Reading an antibody interface on a Clostridium DUF5780 protein

A leucine on a glycine-rich loop marks this site on the target, a DUF5780 domain-containing protein from Clostridium. The binder is an antibody Fv. Nothing here is measured in a laboratory: both the structures and the effects of mutations are computed predictions.

Target sequence: MVIPDYFEVNDEARVIVKNNTDKVVKKFTIGILMYDENGYPIKSGVLAGGSHLFNGKSDSANIQAGQTFGYDRAWNIYTDYGTVKQIIACVKTVEYYDGSKWSNDYYTYWEKEHLKNPLK

Starting design: VH: EVQLQQSGAELVRPGALVKLSCKASGFNIKTRPIHWVKQRPEQGLEWIGWIDPVDGETIYDPRFRGKASITADTSSNTAYLQLSSLTSEDAAVYYCATDRITNEGHLIYWGQGTTLTVSA VL: DIQMTQSPSSLFASLGGKVTITCKASQDVNKHFAWFQHKPGKGPRLLIHYASRLQPGIPSRFSGSGSGRDYSFSISNLEPEDIATYYCLQSHNLNTFGGGTKLEIK

Modelled complex:
């Protein structure tokens, strides 16, 4: 479960995630899409054209079964080309301490629905 | 592990056409533009253009319009650079590249390069 | 189309020394500006983006600065591994590399 929070002007985003499994989360990856105050995509990158998708990684999440993570954390999203006012997010992969892994089957669909599209 | 694997060296005749490939692994090419760069030892680096594989939109440096054609096949996760009407000026190493923005910074991934030789 | 003038085209320097490379854009590029190291047989290596942001893993002896049309790049405490060609890049409107600076160390 992902609960995105709106972004402050300091280039940080807060995303709240909950571990709904009986396993301990070791690592996870997350996609974050960035938007201005009017819901238009914000892109960033070194090369022209940029990318709407920010790739988040947490290597030491240590999220216990049923625990919520992210209230005291922020993602520095390095937006060079505009002020982020809104985000949406989707967990992509999870790795547990027992070595098992999970991939979000919805992630590709979420990407397709939202990538380069305005919020509306 | 994000990688861009380029096709092997090419030896072609003047006036011919060649198509170079750049296969991505570790990410979906739909999520960001793929760029092509030409490198000649005495002339340095020249940006050719990019493709956004989401919608097939391409942008070229004016010097390469009519020379270069960039395409992508999302089902094979591969981008292509086609060069037409080859001359000795087209002999170069060609790189593909892409951005990735993360909480660890802005990263650029480069292919290993493809050497194109044009000989009579 | 944005033109880039990179200076100098080549440099000779001593180990432990410092060098400075400059690039001037034909228009304001608003810090959409990067510096690359390029060695034969490899793809270019990004050192600095957004004029002054050092990439993770790049030593702090590399630095960049600038705004508007004028940008500079410096390497201090030169090491043998710094032998390379260095390129600036503007990315404000399309992408344009500078002509490159070949650095040799004695």
């Amino acid at each position: 479960m992902v609960i995105p929070d709106y972004f402050e002007v300091n280039d940080e985003a807060r995303v709240i995630v909950k571990n709904n499994t009986d396993k301990v989360v070791k690592k996870f990856t997350i996609g974050i899409l960035m938007y201005d105050e009017n819901g238009y995509p914000i892109k960033s990158g070194v090369l022209a054209g940029g990318s709407h998708l920010f790739n988040g990684k947490s290597d030491s999440a240590n999220i216990q079964a049923g625990q919520t993570f992210g209230y005291d954390r922020a993602w520095n999203i390095y937006t060079d080309y505009g002020t982020v006012k809104q985000i949406i997010a989707c967990v992509k992969t999870v790795e547990y301490y027992d070595g098992s892994k999970w991939s979000n089957d919805y992630y590709t669909y979420w990407e397709k629905e939202h990538l380069k599209n305005p919020l509306k | 592990e994000v990688q861009l694997q380029q096709s092997g060296a090419e030896l072609v005749r003047p006036g011919a056409l060649v198509k170079l490939s750049c296969k991505a692994s570790g990410f979906n090419i739909k999520t960001r533009p793929i760029h092509w760069v030409k490198q000649r030892p005495e002339q340095g680096l020249e940006w050719i253009g990019w493709i956004d594989p989401v919608d097939g939109e391409t942008i070229y440096d004016p010097r390469f319009r009519g020379k270069a054609s960039i395409t992508a096949d999302t089902s094979s996760n591969t981008a292509y650079l086609q060069l037409s009407s080859l001359t000795s000026e087209d002999a170069a190493v060609y790189y593909c590249a892409t951005d990735r923005i993360t909480n660890e910074g802005h990263l650029i991934y480069w292919g290993q390069g493809t050497t194109l030789t044009v000989s009579a | 189309d944005i033109q880039m003038t990179q200076s100098p085209s080549s440099l000779f320097a001593s180990l432990g020394g410092k060098v400075t490379i400059t690039c001037k854009a034909s228009q304001d590029v608003n810090k959409h500006f990067a510096w690359f190291q390029h060695k034969p047989g490899k793809g270019p290596r990004l050192l600095i983006h957004y004029a002054s942001r050092l990439q993770p893993g790049i030593p702090s002896r590399f630095s960049g600065s600038g705004s508007g049309r004028d940008y500079s790049f410096s390497i201090s405490n030169l090491e043998p591994e710094d032998i390379a060609t260095y390129y600036c890049l503007q990315s404000h409107n399309l992408n344009t590399f500078g002509g490159g600076t070949k650095l040799e160390i004695k």

Numbering is sequential along each chain. Binder residues are marked VH or VL, and unmarked residues are the target's. The leucine is Leu47, which meets both antibody chains alongside its neighbor Val46. VH CDR-H3 also reaches the strand from Leu53 to Lys57, while CDR-H2 faces Lys116. Each candidate is made from, and compared with, the current lead, initially the starting design.

Q: With VH R32H, D55N and T102S, is predicted binding tightened or loosened?

A: Greatly loosened, by the look of it. In the lead, VH Arg32 (CDR-H1) grazes Ser51 and Asn55, VH Asp55 (CDR-H2) forms a salt bridge with Lys116, and VH Thr102 (CDR-H3) rests against Asn55. The candidate removes the bridging charge and trims the other two side chains. It has no reliable pose, so the cause is unresolved.

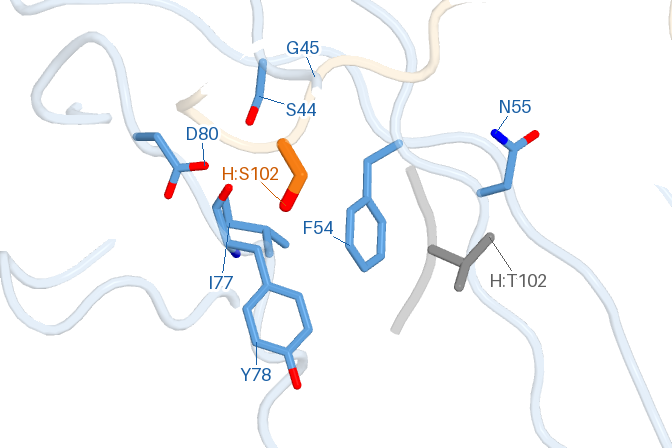
VH T102S, overlaid on the lead's pose near Phe54, Asn55 and Tyr78, with the old side chain gray, the new one orange and target residues blue. Each close-up shows one of several predicted models, with close polar atoms joined by dashes; the description keeps to bonds found in a majority of the models.

Q: Do VH R100D and I101A, both in CDR-H3, affect binding?

A: They seem to: predicted binding weakens sharply. VH Arg100 hydrogen-bonds to Asn55. VH Ile101 lies against Ser44, Leu53 and Phe54 and bonds to Asn55 through its backbone. Aspartate reverses the charge and shortens the reach, while alanine sheds nonpolar bulk. Either might explain why no convincing complex emerges.

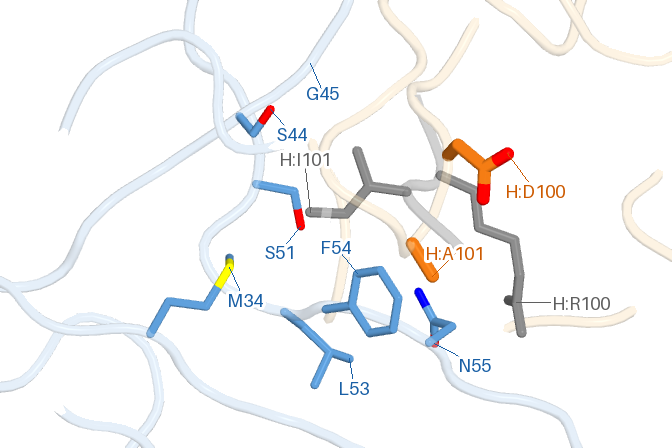
VH R100D and I101A, overlaid on the lead's pose near Leu53, Phe54 and Asn55.

Q: What consequence do VH I101D and VL A34L have?

A: Predicted binding becomes much weaker, with no settled pose. Aspartate brings a charge to the nonpolar surface of Leu53 and Phe54, which is probably costly. However, VL Ala34 (CDR-L1) only brushes Val46, and a leucine there could crowd the interface.

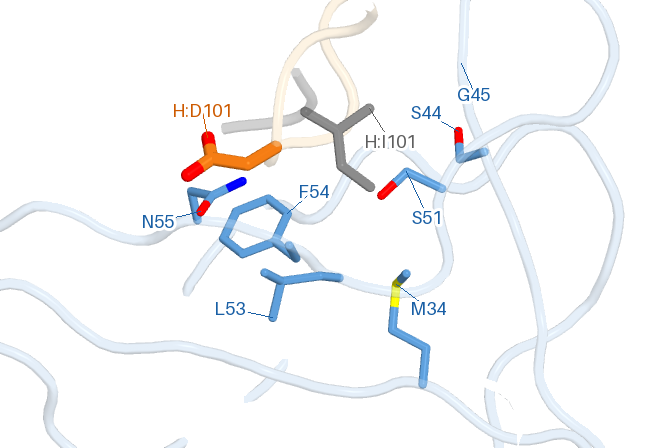
VH I101D, overlaid on the lead's pose near Ser44, Leu53 and Phe54.

Q: How does the candidate with VH D52W and I108L fare against the current lead?

A: It fares far worse in the prediction. VH Asp52 (CDR-H2) touches Lys116 and pairs with its charge, which a bulky, neutral tryptophan cannot do. VH Ile108 (CDR-H3) covers Val46 and Leu47, and leucine keeps its hydrophobic character. Tryptophan is the likelier culprit, though there is no dependable pose to inspect.

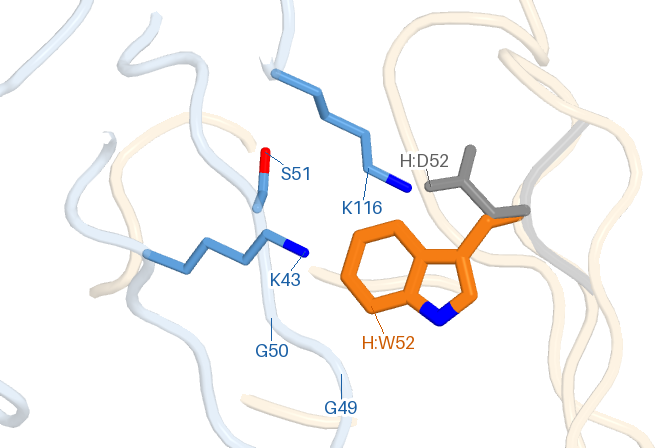
VH D52W, overlaid on the lead's pose near Gly49, Gly50 and Lys116.

Q: In the model, do VH D99N, G105W and H106G, all in CDR-H3, tighten or loosen the complex?

A: They loosen it drastically, leaving its arrangement uncertain. VH Asp99 hydrogen-bonds to the backbone of Val46 and Leu47, and neutral asparagine may accept such bonds less well. VH Gly105 skims Tyr78, while VH His106 bonds to Ser44 and the Tyr78 backbone. Adding a large ring at one position and flexibility at the next could also reshape the loop.

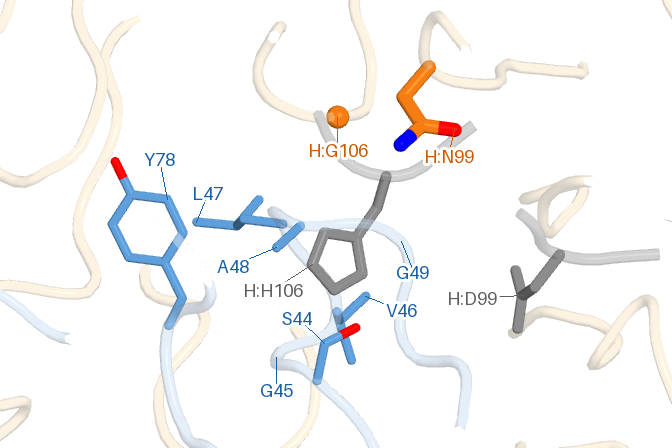
VH D99N and H106G near Ser44, Val46, Leu47 and Tyr78.

Q: Is it true that VH R32Y, T102A and I108M would leave binding unaffected?

A: No, predicted binding would drop steeply. Tyrosine puts a ring where VH Arg32 makes only slight contact, alanine shrinks the side chain against Asn55, and flexible methionine replaces the branched one over Val46 and Leu47. The model cannot place this candidate reliably, and the old contacts single out no cause.

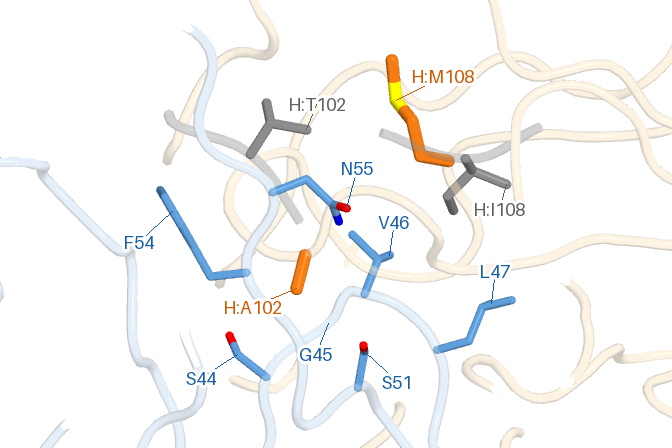
VH T102A and I108M, overlaid on the lead's pose near Val46, Leu47 and Asn55.

Q: With VH D55E and R100D plus VL R53L, is predicted binding tightened or loosened?

A: Loosened a great deal, it appears, with no trustworthy pose. Glutamate keeps the charge facing Lys116 but lengthens the side chain. Leucine cannot maintain the salt bridge from VL Arg53 (CDR-L2) to Asp80. VH R100D again replaces a partner of Asn55, and its recurrence makes it a suspect.

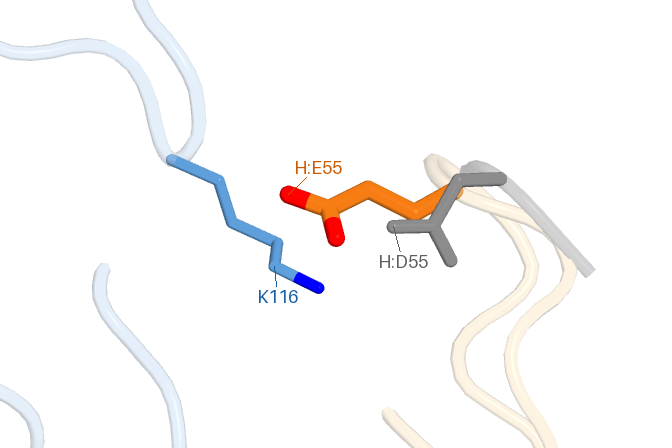
VH D55E, overlaid on the lead's pose beside Lys116.

Q: Do VH V54L and H106P plus VL R53L affect binding?

A: They seem to: predicted binding improves. VH Val54 (CDR-H2) hardly reaches Leu115, whereas the longer leucine settles against Leu115 and Lys116, plausibly adding nonpolar contact. VH Pro106 and VL Leu53 make no consistent contact, so the histidine's hydrogen bonds and the Asp80 bridge appear dispensable in this combination. Proline may stiffen CDR-H3, whose contacts shift along the target strand. The credit cannot be divided, and all three mutations carry forward as the current lead.

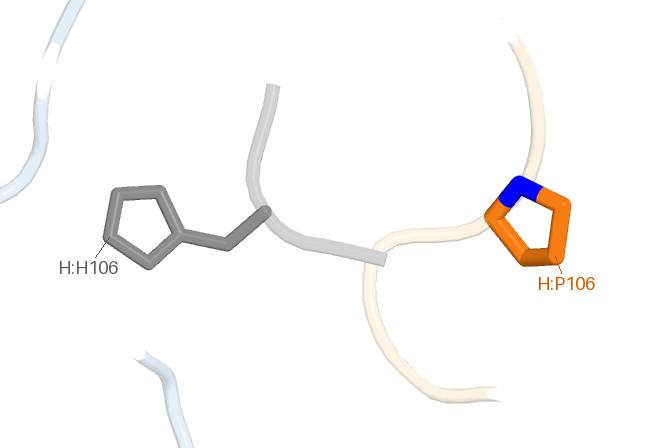
VH H106P, with the old binder overlaid on the new pose and no target residue close enough to draw.

Q: What consequence do VH E104R and VL S91A have?

A: Predicted binding becomes far weaker, and no clear pose remains. VH Glu104 (CDR-H3) pairs with Lys57, which arginine could repel, although Asp59 is also nearby. VL Ser91 (CDR-L3) hydrogen-bonds to the Val46 backbone and touches Leu47 and Ala48, and alanine lacks its hydroxyl. Either change could be responsible.

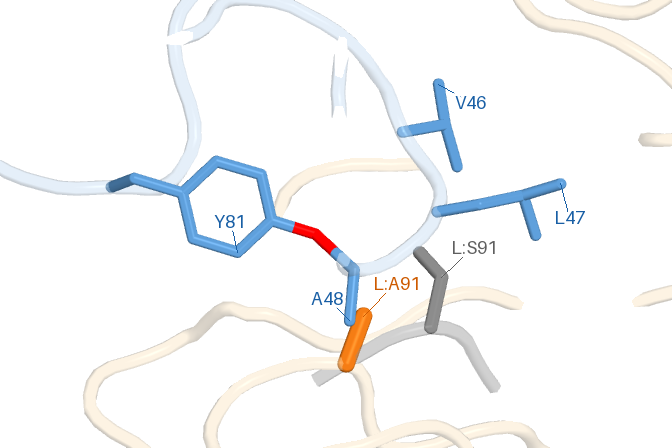
VL S91A near Val46, Leu47, Ala48 and Tyr81.

Q: How does the candidate with VH K30R and R32Q, both in CDR-H1, fare against the current lead?

A: It fares better in the prediction. VH Lys30 only grazes Leu115, and its replacement sits near the like charge of Lys112. VH Arg32 hydrogen-bonds to Ser51 in this lead, whereas glutamine merely brushes Asn55. These local changes do not explain the gain. It may be indirect, since VH Arg100 now hydrogen-bonds to Asn55 and VH Asp99 presses against Val46, although other CDR-H3 contacts fade. Both mutations join the current lead.

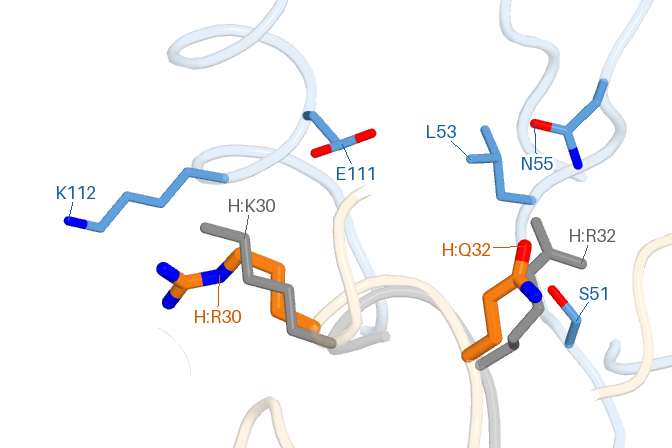
VH K30R and R32Q near Ser51, Asn55 and Lys112.

Q: In the model, do VH R100H and I108N tighten or loosen the complex?

A: They loosen it severely. Histidine keeps the hydrogen bond to Asn55 but loses arginine's packing there. Polar asparagine gives up the contact VH Ile108 makes with Val46 and Leu47, and VH Asp99 slips away from Gly45. Uncovering that hydrophobic pair is a plausible cause, though the histidine may contribute.

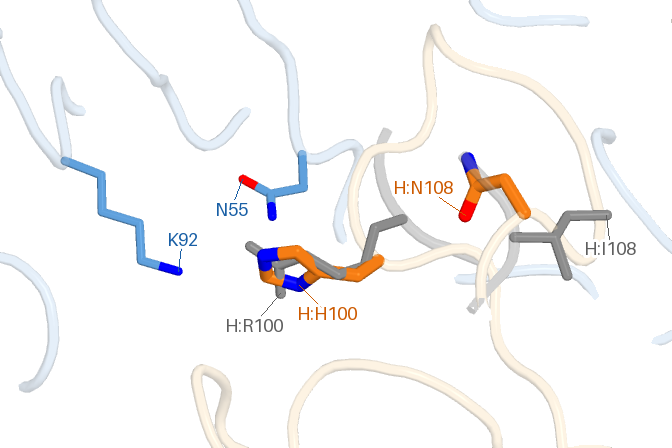
VH R100H and I108N, with the old binder overlaid on the new pose, shown with Asn55 and Lys92.

Q: Is it true that VH T102D and VL L53R would leave binding unaffected?

A: Yes, predicted binding is essentially unaffected. VH Thr102 has only glancing contacts in this lead, while aspartate rests on Asn55. The restored VL Arg53 bridges to Asp80 again, but VH Asn103 leaves Phe54. The changes may cancel or simply matter little. Neither mutation is kept.

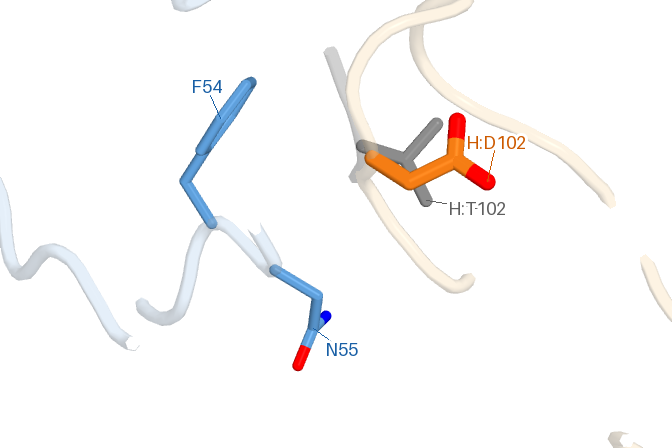
VH T102D near Phe54 and Asn55.

Q: With VH D55Q plus VL H49K and S91R, is predicted binding tightened or loosened?

A: Loosened dramatically, by the look of it. Glutamine removes a charge facing Lys116. VL His49, in the framework, lies against Val46, and VL Ser91 fits closely beside the same loop. Long, charged side chains probably suit that nonpolar stretch poorly, but without a credible pose this remains an inference.

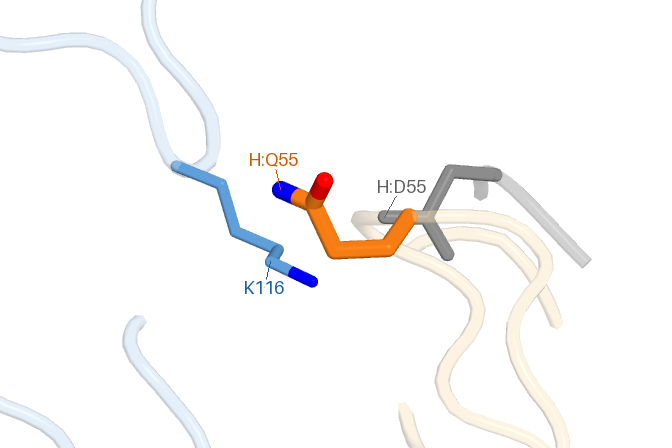
VH D55Q, overlaid on the lead's pose beside Lys116.

Q: Do VH P33L and I108L affect binding?

A: They don't appear to: the prediction is about the same. VH Pro33 (CDR-H1) touches Gly50, and its replacement touches Gly49 instead. VH Leu108 keeps Leu47 but loses Val46. VH Trp50 also leaves Gly49, and the bridge from VH Asp55 to Lys116 disappears, suggesting that bridge is not essential. Tolerance of I108L here strengthens the earlier suspicion of VH D52W. The lead stays unchanged.

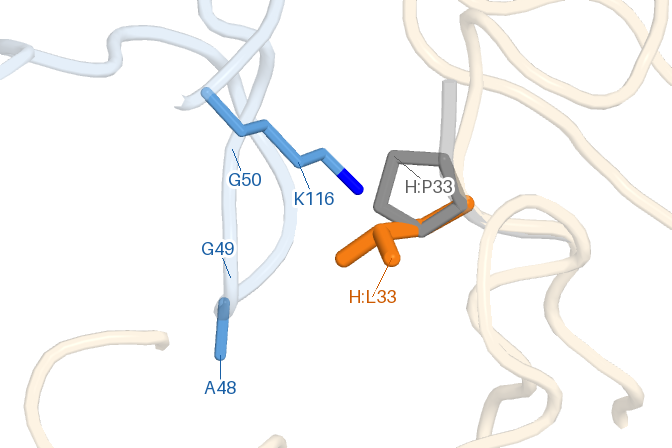
VH P33L near Gly49, Gly50 and Lys116.

The best design carries VH K30R, R32Q, V54L and H106P with VL R53L. It is predicted to bind far better than the start, with moderate confidence in the interface. In this complex, VH Pro106 does rest against Val46 and Tyr78.

Final design: VH: EVQLQQSGAELVRPGALVKLSCKASGFNIRTQPIHWVKQRPEQGLEWIGWIDPLDGETIYDPRFRGKASITADTSSNTAYLQLSSLTSEDAAVYYCATDRITNEGPLIYWGQGTTLTVSA VL: DIQMTQSPSSLFASLGGKVTITCKASQDVNKHFAWFQHKPGKGPRLLIHYASLLQPGIPSRFSGSGSGRDYSFSISNLEPEDIATYYCLQSHNLNTFGGGTKLEIK

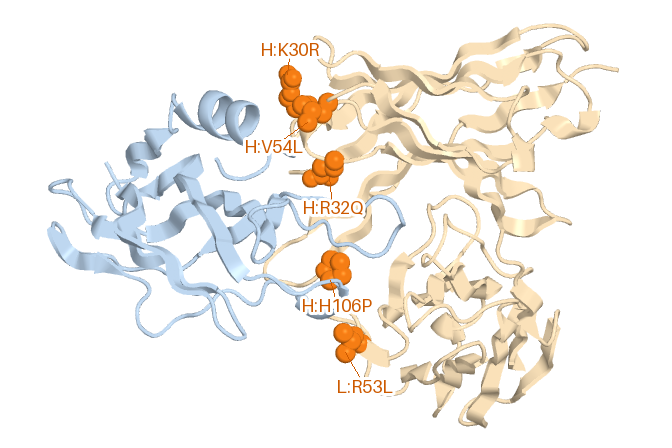
The whole final complex, with the target pale blue, the binder pale orange and side chains that differ from the start as orange spheres.

The predictions favor a binder that encloses Val46 and Leu47, with a hydrophobic isoleucine or leucine at VH 108 and compact hydrogen-bonding partners for the loop's backbone, VH Asp99 and VL Ser91. Along the strand, they favor nonpolar VH Ile101 against Phe54 and the long, polar VH Arg100 at Asn55. Near Leu115 and Lys116, they favor leucine at VH 54 and an acid at VH 52. The salt bridge to Asp80 looks optional.

Because every candidate combines mutations, these preferences are inferences. The changes they suggest avoiding are shortening VH Arg100, shrinking or charging VH Ile101, making VH Ile108 polar, replacing VH Asp52 with a bulky ring, and crowding Val46 and Leu47 with long, charged side chains.